# Mutations in an antibody Fv against a toxin from Alteromonadales

Target toxin: MSEYTLSNRAVDDLTRIYQYTVADFGIEQADAYLNGMQECFNLLASKPKIANNVTDIRAGYLRYLYRKHSIFFKVRTKDIFIVRVLHQQMKYELHLTS

Starting Fv, numbered sequentially along each chain: VH: QVQLVQSGAEVKKPGSSVKVSCKASGYTINTSQMHWVRQAPGQGLEWIGYILLIFEETEYNQKFKDKATITADESTNTAYMELSSLRSEDTAVYYCARLRNGAFYWGQGTLVTVSS VL: DIQMTQSPSTLSASVGDRVTITCSASSSVSSVHWYQQKPGKAPKLLIYTTSNLESGVPARFSGSGSGTEFTLTISSLQPDDFATYYCHQSNNDYSTFGQGTKVEVK

Predicted starting complex, target first:
Amino acid sequence: MSEYTLSNRAVDDLTRIYQYTVADFGIEQADAYLNGMQECFNLLASKPKIANNVTDIRAGYLRYLYRKHSIFFKVRTKDIFIVRVLHQQMKYELHLTS
Amino acid sequence: QVQLVQSGAEVKKPGSSVKVSCKASGYTINTSQMHWVRQAPGQGLEWIGYILLIFEETEYNQKFKDKATITADESTNTAYMELSSLRSEDTAVYYCARLRNGAFYWGQGTLVTVSS
Amino acid sequence: DIQMTQSPSTLSASVGDRVTITCSASSSVSSVHWYQQKPGKAPKLLIYTTSNLESGVPARFSGSGSGTEFTLTISSLQPDDFATYYCHQSNNDYSTFGQGTKVEVK
Repeated sequence: MSEYTLSNRAVDDLTRIYQYTVADFGIEQADAYLNGMQECFNLLASKPKIANNVTDIRAGYLRYLYRKHSIFFKVRTKDIFIVRVLHQQMKYELHLTS
Repeated sequence: QVQLVQSGAEVKKPGSSVKVSCKASGYTINTSQMHWVRQAPGQGLEWIGYILLIFEETEYNQKFKDKATITADESTNTAYMELSSLRSEDTAVYYCARLRNGAFYWGQGTLVTVSS
Repeated sequence: DIQMTQSPSTLSASVGDRVTITCSASSSVSSVHWYQQKPGKAPKLLIYTTSNLESGVPARFSGSGSGTEFTLTISSLQPDDFATYYCHQSNNDYSTFGQGTKVEVK
């Protein structure tokens, strides 16, 4: 069985995303976006390898882009732990050699 | 070429505060942990804490929780550490360090001297 | 807190000697990092993640170990290697350092 667990901060992140989406696009769009996000969490729980490693941020963390938001999580023995869900416009840079 | 350049040496009186800066170039501090370490004269290395801006996360060694405040400004790519209520035993070189693969890549250090 | 204890605290050696510094952790750690520090300078990374040689560091430096016991070895000491060496662990983003090992001229 593949499961996911939300951190307290991820719950707060999702609450803010819902509130902003309702304000800008209405309840139906907000519900659809969050339902899609939950389906994405279930997909990541079953196939975490589709996400990218972000070891430069924190060892063991993975990142997956869902539409406008990056989902940050780690794999645990019996689930995945969703750490944060942050807007994609937050700067995410890897060091590039020239 | 990743660089950490710290502000210059400071001489402070007991009871005052100091804010040390650490400007990063060659990468963004938003998505990398920035740590602070001190070294008193003739002594070893002592970890103070870190900031990870993307997660809005700071952590401190308990010894420094009431002494140090770590902040950062993404727009200037600069981390800061403020030391409050300075005492003579706070005289040390203070380093910022970028975390990568669990290891530290160090700034040049900032000497803070606290004397009457 | 995971305590890191280095041995020896001071080591007298000659150019050409094989030097071994040991770092013991109070509980199991995933890896250890090693730094060289000369007076008035910042620490310099030598070895990261127990055994990986940092770019630009001479091949005479090597690291090994696991669990609670870790070792830095200098296969043939050079004049540039007289310095203080620190081990470092960073499990759970909480760092602690060994107390240092001073390698000095015999």

All structures and outcomes here were computed, and none was measured in an assay.

## Step 1: phenylalanine in place of H:Asn30, asparagine in place of H:Ser32, tryptophan in place of H:Tyr50

In the binder's heavy chain (H:), H:Asn30 hydrogen-bonded to the backbone of target Lys91, H:Ser32 grazed Asp56, and H:Tyr50 hydrogen-bonded to Arg58 (unprefixed residues are the target's). The variant was predicted to bind more tightly and became the baseline. In a shifted pose, H:Phe30 packed against Leu86 and H:Trp50 against Arg58, while H:Asn32 made no lasting contact. Added aromatic packing may have helped, but no mutation was isolated.

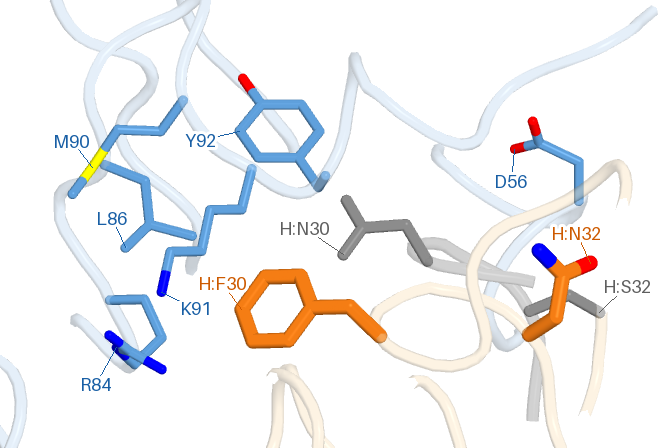
Phenylalanine in place of H:Asn30 and asparagine in place of H:Ser32 near Asp56, Leu86 and Lys91, with old side chains gray, new ones orange and target residues blue. Dashes in these pictures mark polar contacts in a single prediction; the text follows the consensus of the predictions, so the two can differ.

## Step 2: leucine in place of H:Tyr27, phenylalanine in place of H:Gln33, valine in place of H:Ile54

H:Tyr27 brushed His95, and H:Gln33 brushed Ile57 and Arg58. H:Ile54, in CDR-H2, packed against Phe72 and Leu86 and hydrogen-bonded to Arg84 through its backbone. The set was predicted to weaken binding greatly and was dropped. No reliable pose emerged, leaving the cause unresolved.

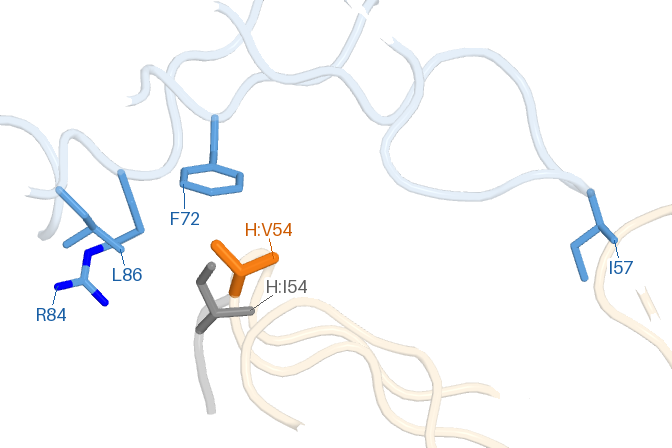
Valine in place of H:Ile54, with Ile57, Phe72, Arg84 and Leu86.

## Step 3: arginine in place of H:Leu99

H:Leu99, in CDR-H3, had no stable target contact. The mutation was predicted to improve binding and was carried forward. H:Arg99 hydrogen-bonded to the backbone of Thr55 and Asp56, and H:Gln33 bonded to that of Ile57, although H:Phe30 left Leu86. Arginine's length and hydrogen-bond donors probably suited this loop's exposed carbonyls.

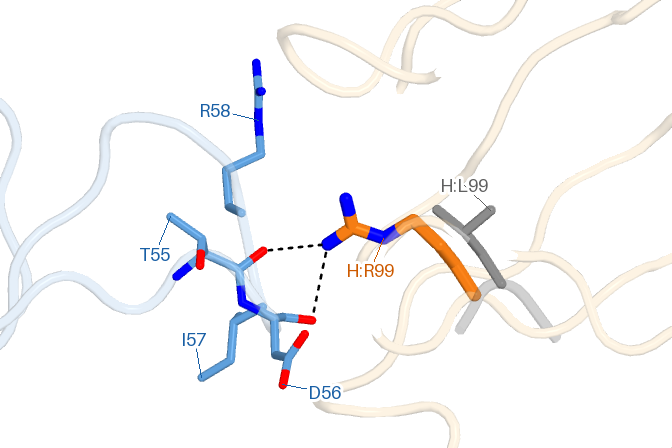
Arginine in place of H:Leu99, beside the Thr55–Arg58 loop.

## Step 4: histidine in place of H:Arg99

H:Arg99 bonded to the backbone of Thr55 and Asp56. The histidine variant was a poorer predicted binder, so arginine stayed. H:His99 only skimmed those residues, probably being too short to bond.

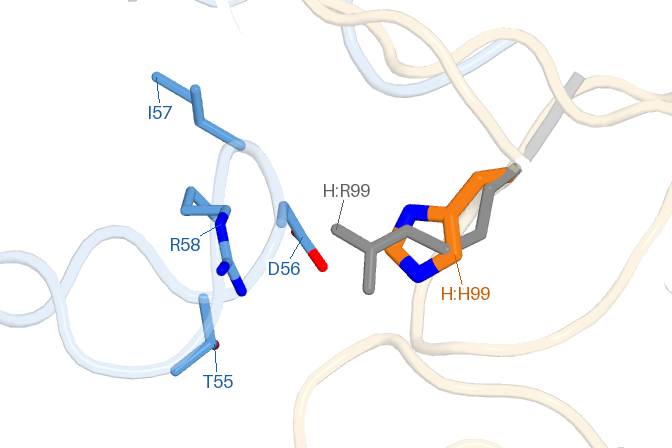
Histidine in place of H:Arg99, with Thr55 and Asp56.

## Step 5: leucine in place of H:Gly26, methionine in place of H:Phe55, tyrosine in place of H:Arg100

H:Gly26 grazed Leu96 and Thr97, and H:Arg100 bonded to the Thr97 backbone. H:Phe55 sat among Ile57, Arg58, Tyr61, Phe72, Val83 and Arg84. Predicted binding was much weaker, and the baseline stood. H:Met55 retained only Tyr61, Phe72 and Val83, H:Tyr100 made no lasting contact, and H:Leu26 brushed Leu96. Poorer filling of the pocket and the lost bond could both have contributed.

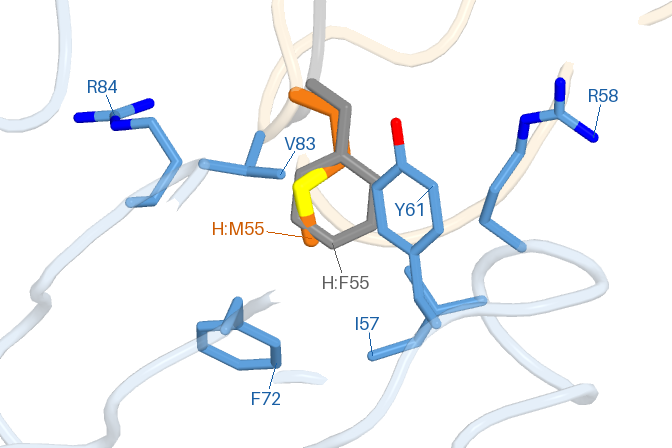
Methionine in place of H:Phe55, among Ile57, Tyr61, Phe72 and Val83.

## Step 6: tyrosine in place of H:Phe55

H:Phe55 occupied the largely hydrophobic pocket around Tyr61, Phe72 and Val83. Adding a hydroxyl was predicted to be very harmful, and phenylalanine remained. H:Tyr55 touched the same residues, so the contacts did not explain the loss. The pocket may lack room or a bonding partner for the hydroxyl.

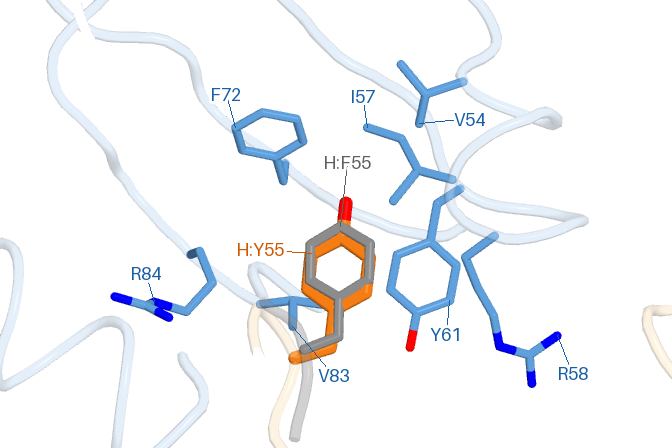
Tyrosine in place of H:Phe55, with Val54, Tyr61, Phe72 and Val83.

## Step 7: arginine in place of H:Glu57

H:Glu57 packed and formed a salt bridge with Arg58, and hydrogen-bonded to Tyr61. The charge reversal was predicted to impair binding and was discarded. The Fv adopted a different pose, with H:Arg57 against Tyr18 and Ile27 and paired with Asp31. Repulsion from Arg58 plausibly disfavored the original arrangement.

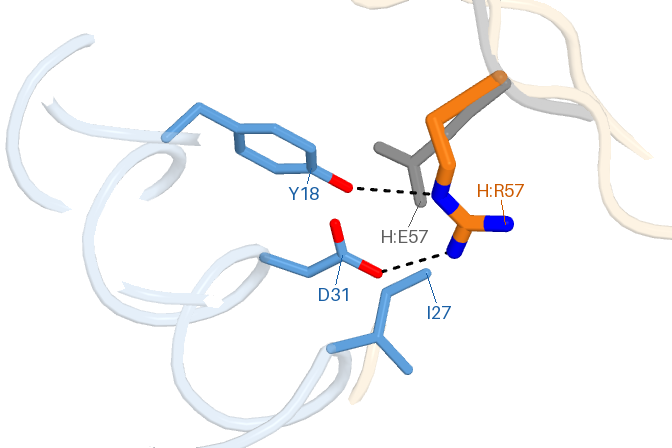
Arginine in place of H:Glu57 near Tyr18, Ile27 and Asp31, with the old binder superposed on the new pose.

## Step 8: isoleucine in place of H:Thr28, asparagine in place of H:Arg99, isoleucine in place of L:Asp93

H:Thr28 brushed Lys91 and Leu96, and H:Arg99 held the Thr55–Asp56 backbone. In the light chain (L:), L:Asp93 formed a salt bridge with Arg58, packed against Ala59 and bonded to its backbone. The variant was predicted to bind far more weakly and was set aside. H:Ile28 still grazed Lys91, but H:Asn99 and L:Ile93 made no stable contacts. Losing polar anchors along the loop was the likely cost.

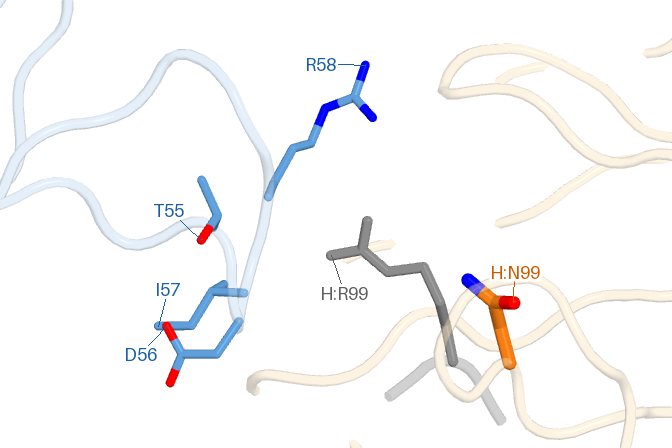
Asparagine in place of H:Arg99, with Thr55 and Asp56.

## Step 9: glutamine in place of H:Arg98, tyrosine in place of L:Asn92, tryptophan in place of L:Asp93

H:Arg98 lightly touched Thr97. L:Asn92 skimmed Arg58 and Ala59, which L:Asp93 engaged directly. The result was a much poorer predicted binder, and the baseline was retained. The Fv could not be placed with confidence; the missing carboxylate or the added bulk may have mattered.

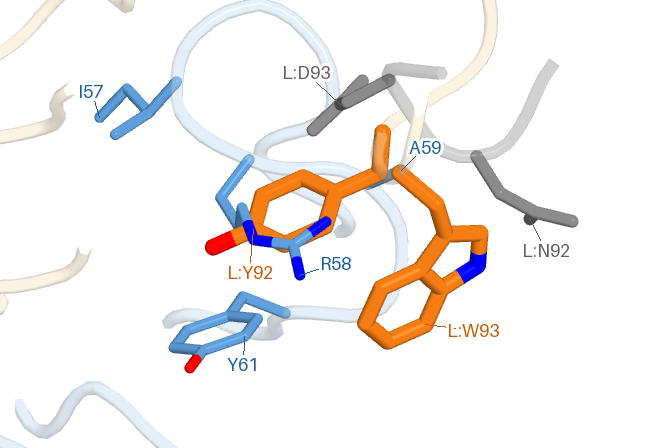
Tyrosine in place of L:Asn92 and tryptophan in place of L:Asp93 near Arg58 and Ala59, superposed on the earlier pose.

## Step 10: asparagine in place of H:Thr31

H:Thr31, in CDR-H1, packed against Tyr92. The mutation was predicted to strengthen binding and entered the baseline. H:Asn31 only brushed Ile57 and Lys91, while H:Phe30 regained Leu86 and H:Glu57 stopped packing against Arg58. The benefit may have been indirect, through the seating of CDR-H1.

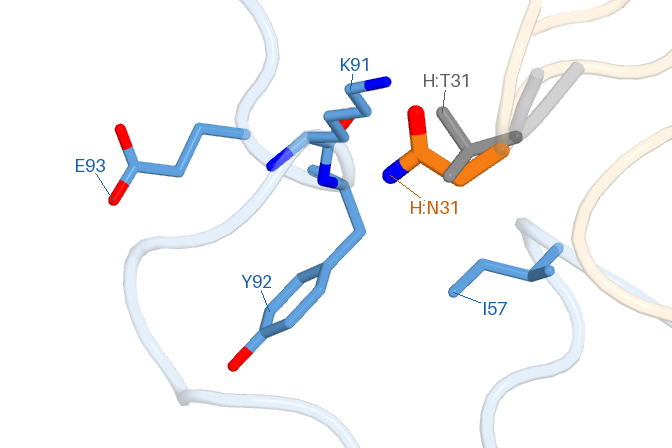
Asparagine in place of H:Thr31, with Ile57, Lys91 and Tyr92.

## Step 11: tryptophan in place of H:Gly26, isoleucine in place of H:Leu52, isoleucine in place of L:Asn92

H:Gly26 had no lasting contact, H:Leu52 packed against Ile57 and Arg58, and L:Asn92 grazed Arg58 and Ala59. Together the mutations were predicted to impair binding severely, and none was kept. Without a dependable pose, no single one could be blamed.

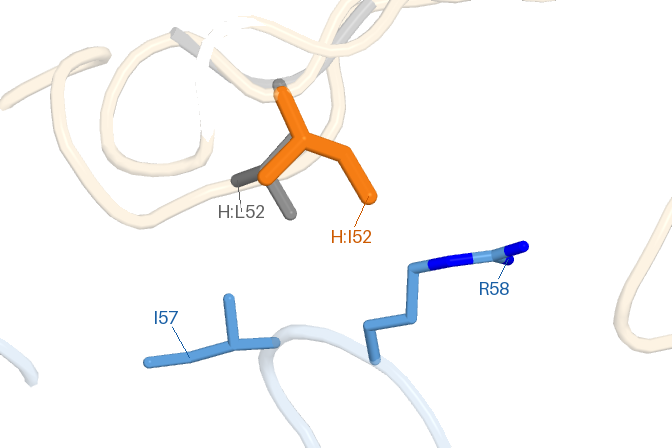
Isoleucine in place of H:Leu52, with Ile57 and Arg58.

## Step 12: lysine in place of H:Asn31, tyrosine in place of H:Asn101, threonine in place of L:Asn92

H:Asn31 brushed Ile57 and Lys91, H:Asn101 bonded to Asp56 through its own backbone, and L:Asn92 skimmed Arg58 and Ala59. The variant was predicted to bind more weakly and was dropped. H:Lys31 grazed only Ile57, L:Thr92 kept the same light contacts, and H:Tyr101 lost the bond. That loss, or a positive charge near Lys91, may have contributed.

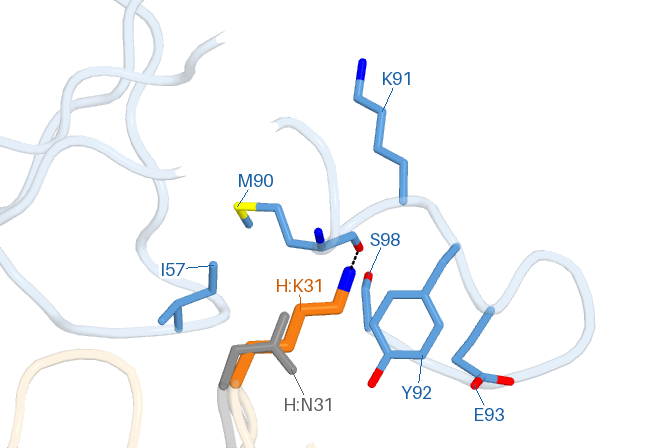
Lysine in place of H:Asn31, with Ile57, Lys91 and Glu93.

## Step 13: glutamate in place of H:Ile54, phenylalanine in place of H:Arg98, leucine in place of H:Arg99

H:Ile54 lay against Phe72 and Leu86 and bonded to Arg84, H:Arg98 had no stable contact, and H:Arg99 held the Thr55–Asp56 backbone. The combination was predicted to be very harmful and was discarded. No pose was trustworthy. Reversing step 3 and placing a charge against a hydrophobic patch were both plausible causes.

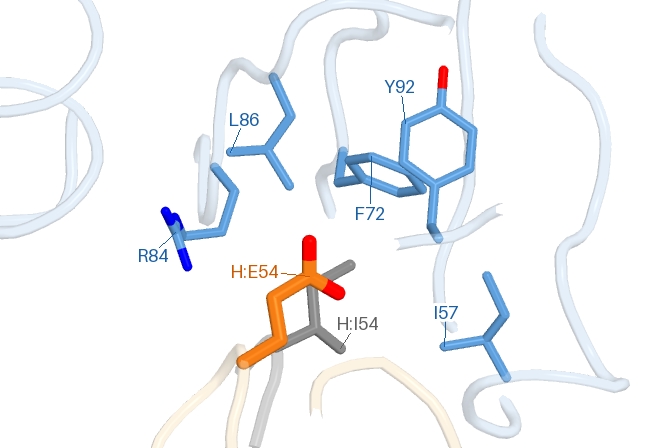
Glutamate in place of H:Ile54 near Phe72 and Leu86, superposed on the earlier pose.

## Step 14: tyrosine in place of H:Arg99

H:Arg99 reached the backbone of Thr55 and Asp56. Tyrosine was predicted to weaken binding, so the baseline held. H:Tyr99 found no lasting contact, and the H:Asn101 bond to Asp56 disappeared. Size alone apparently could not replace arginine's flexible reach and donor groups.

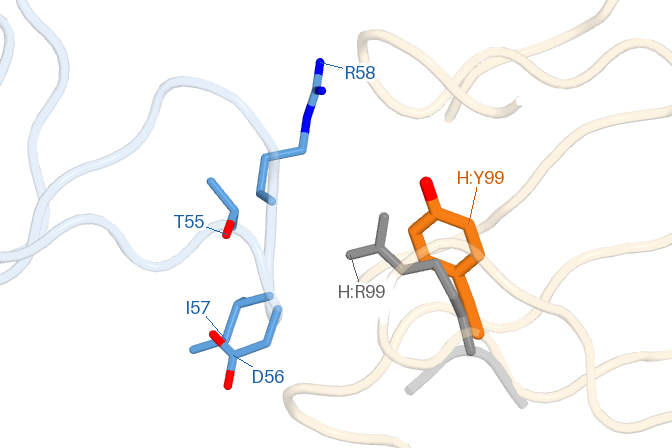
Tyrosine in place of H:Arg99, with Thr55 and Asp56.

## Step 15: arginine in place of H:Asn101

H:Asn101 bonded to Asp56 through its backbone. The mutation was predicted to be harmless but no improvement, and was not adopted. H:Arg101 kept the bond, suggesting that the side chain mattered little provided the backbone stayed in position.

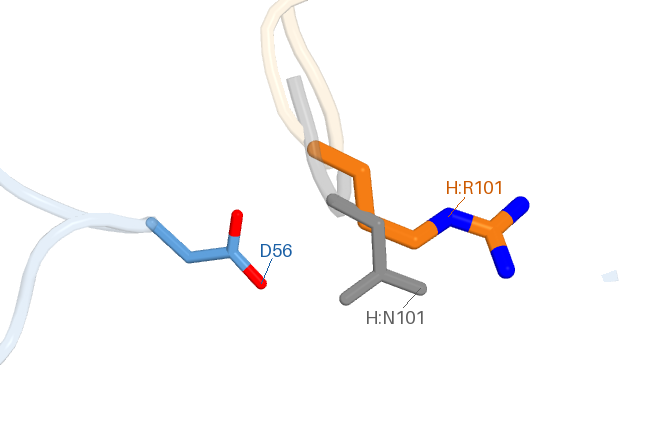
Arginine in place of H:Asn101, beside Asp56.

## Step 16: aspartate in place of H:Glu57

H:Glu57 paired with Arg58 and hydrogen-bonded to Tyr61. Shortening it gave a poorer predicted binder, and glutamate stayed. H:Asp57 kept the salt bridge but lost Tyr61, so reach probably mattered alongside charge.

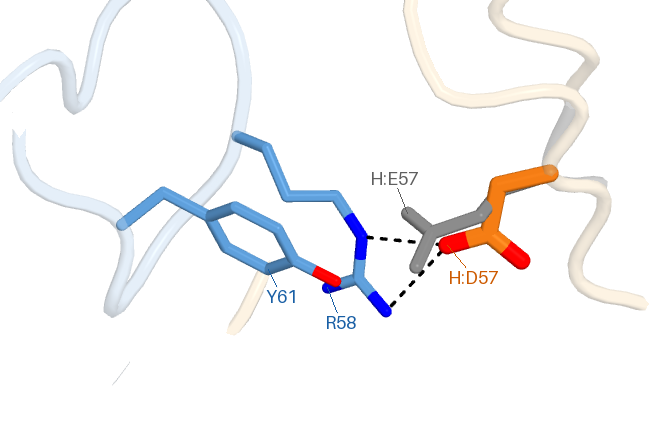
Aspartate in place of H:Glu57, with Arg58 and Tyr61.

## Final design and target preferences

The best design combined steps 1, 3 and 10. It had a confidently modelled interface and was predicted to bind far more tightly than the starting Fv.

Final Fv: VH: QVQLVQSGAEVKKPGSSVKVSCKASGYTIFNNQMHWVRQAPGQGLEWIGWILLIFEETEYNQKFKDKATITADESTNTAYMELSSLRSEDTAVYYCARRRNGAFYWGQGTLVTVSS VL: DIQMTQSPSTLSASVGDRVTITCSASSSVSSVHWYQQKPGKAPKLLIYTTSNLESGVPARFSGSGSGTEFTLTISSLQPDDFATYYCHQSNNDYSTFGQGTKVEVK

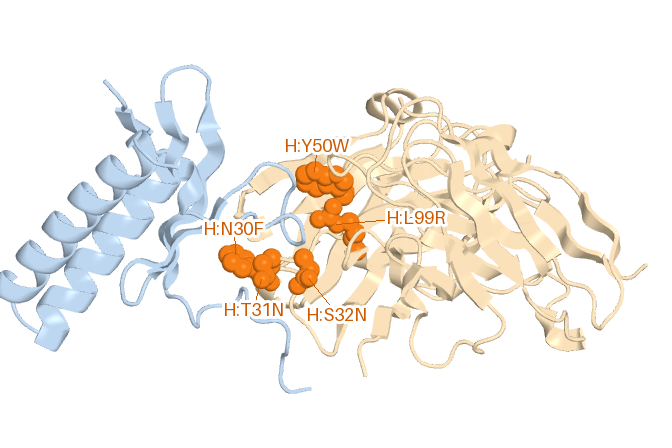
The final complex, with the target pale blue, the binder pale orange and side chains differing from the start as orange spheres.

The predictions favored phenylalanine at H:55 in the pocket around Tyr61, Phe72 and Val83. Hydrophobic H:Phe30, H:Trp50, H:Leu52 and H:Ile54 covered Ile57, Arg58, Phe72 and Leu86, though none was tested alone. Along the Thr55–Ala59 loop, the predictions favored arginine at H:99 for backbone bonding and glutamate at H:57 to reach both Arg58 and Tyr61. L:Asp93 also paired with Arg58, and H:Glu56 with Arg9. At the edge, asparagine was preferred to threonine at H:31.

The predictions argued against a hydroxyl on the H:55 ring, a shorter or positive residue at H:57, and replacing H:Arg99. Less certainly, since they changed only in combinations, H:Ile54 and L:Asp93 appeared best left intact.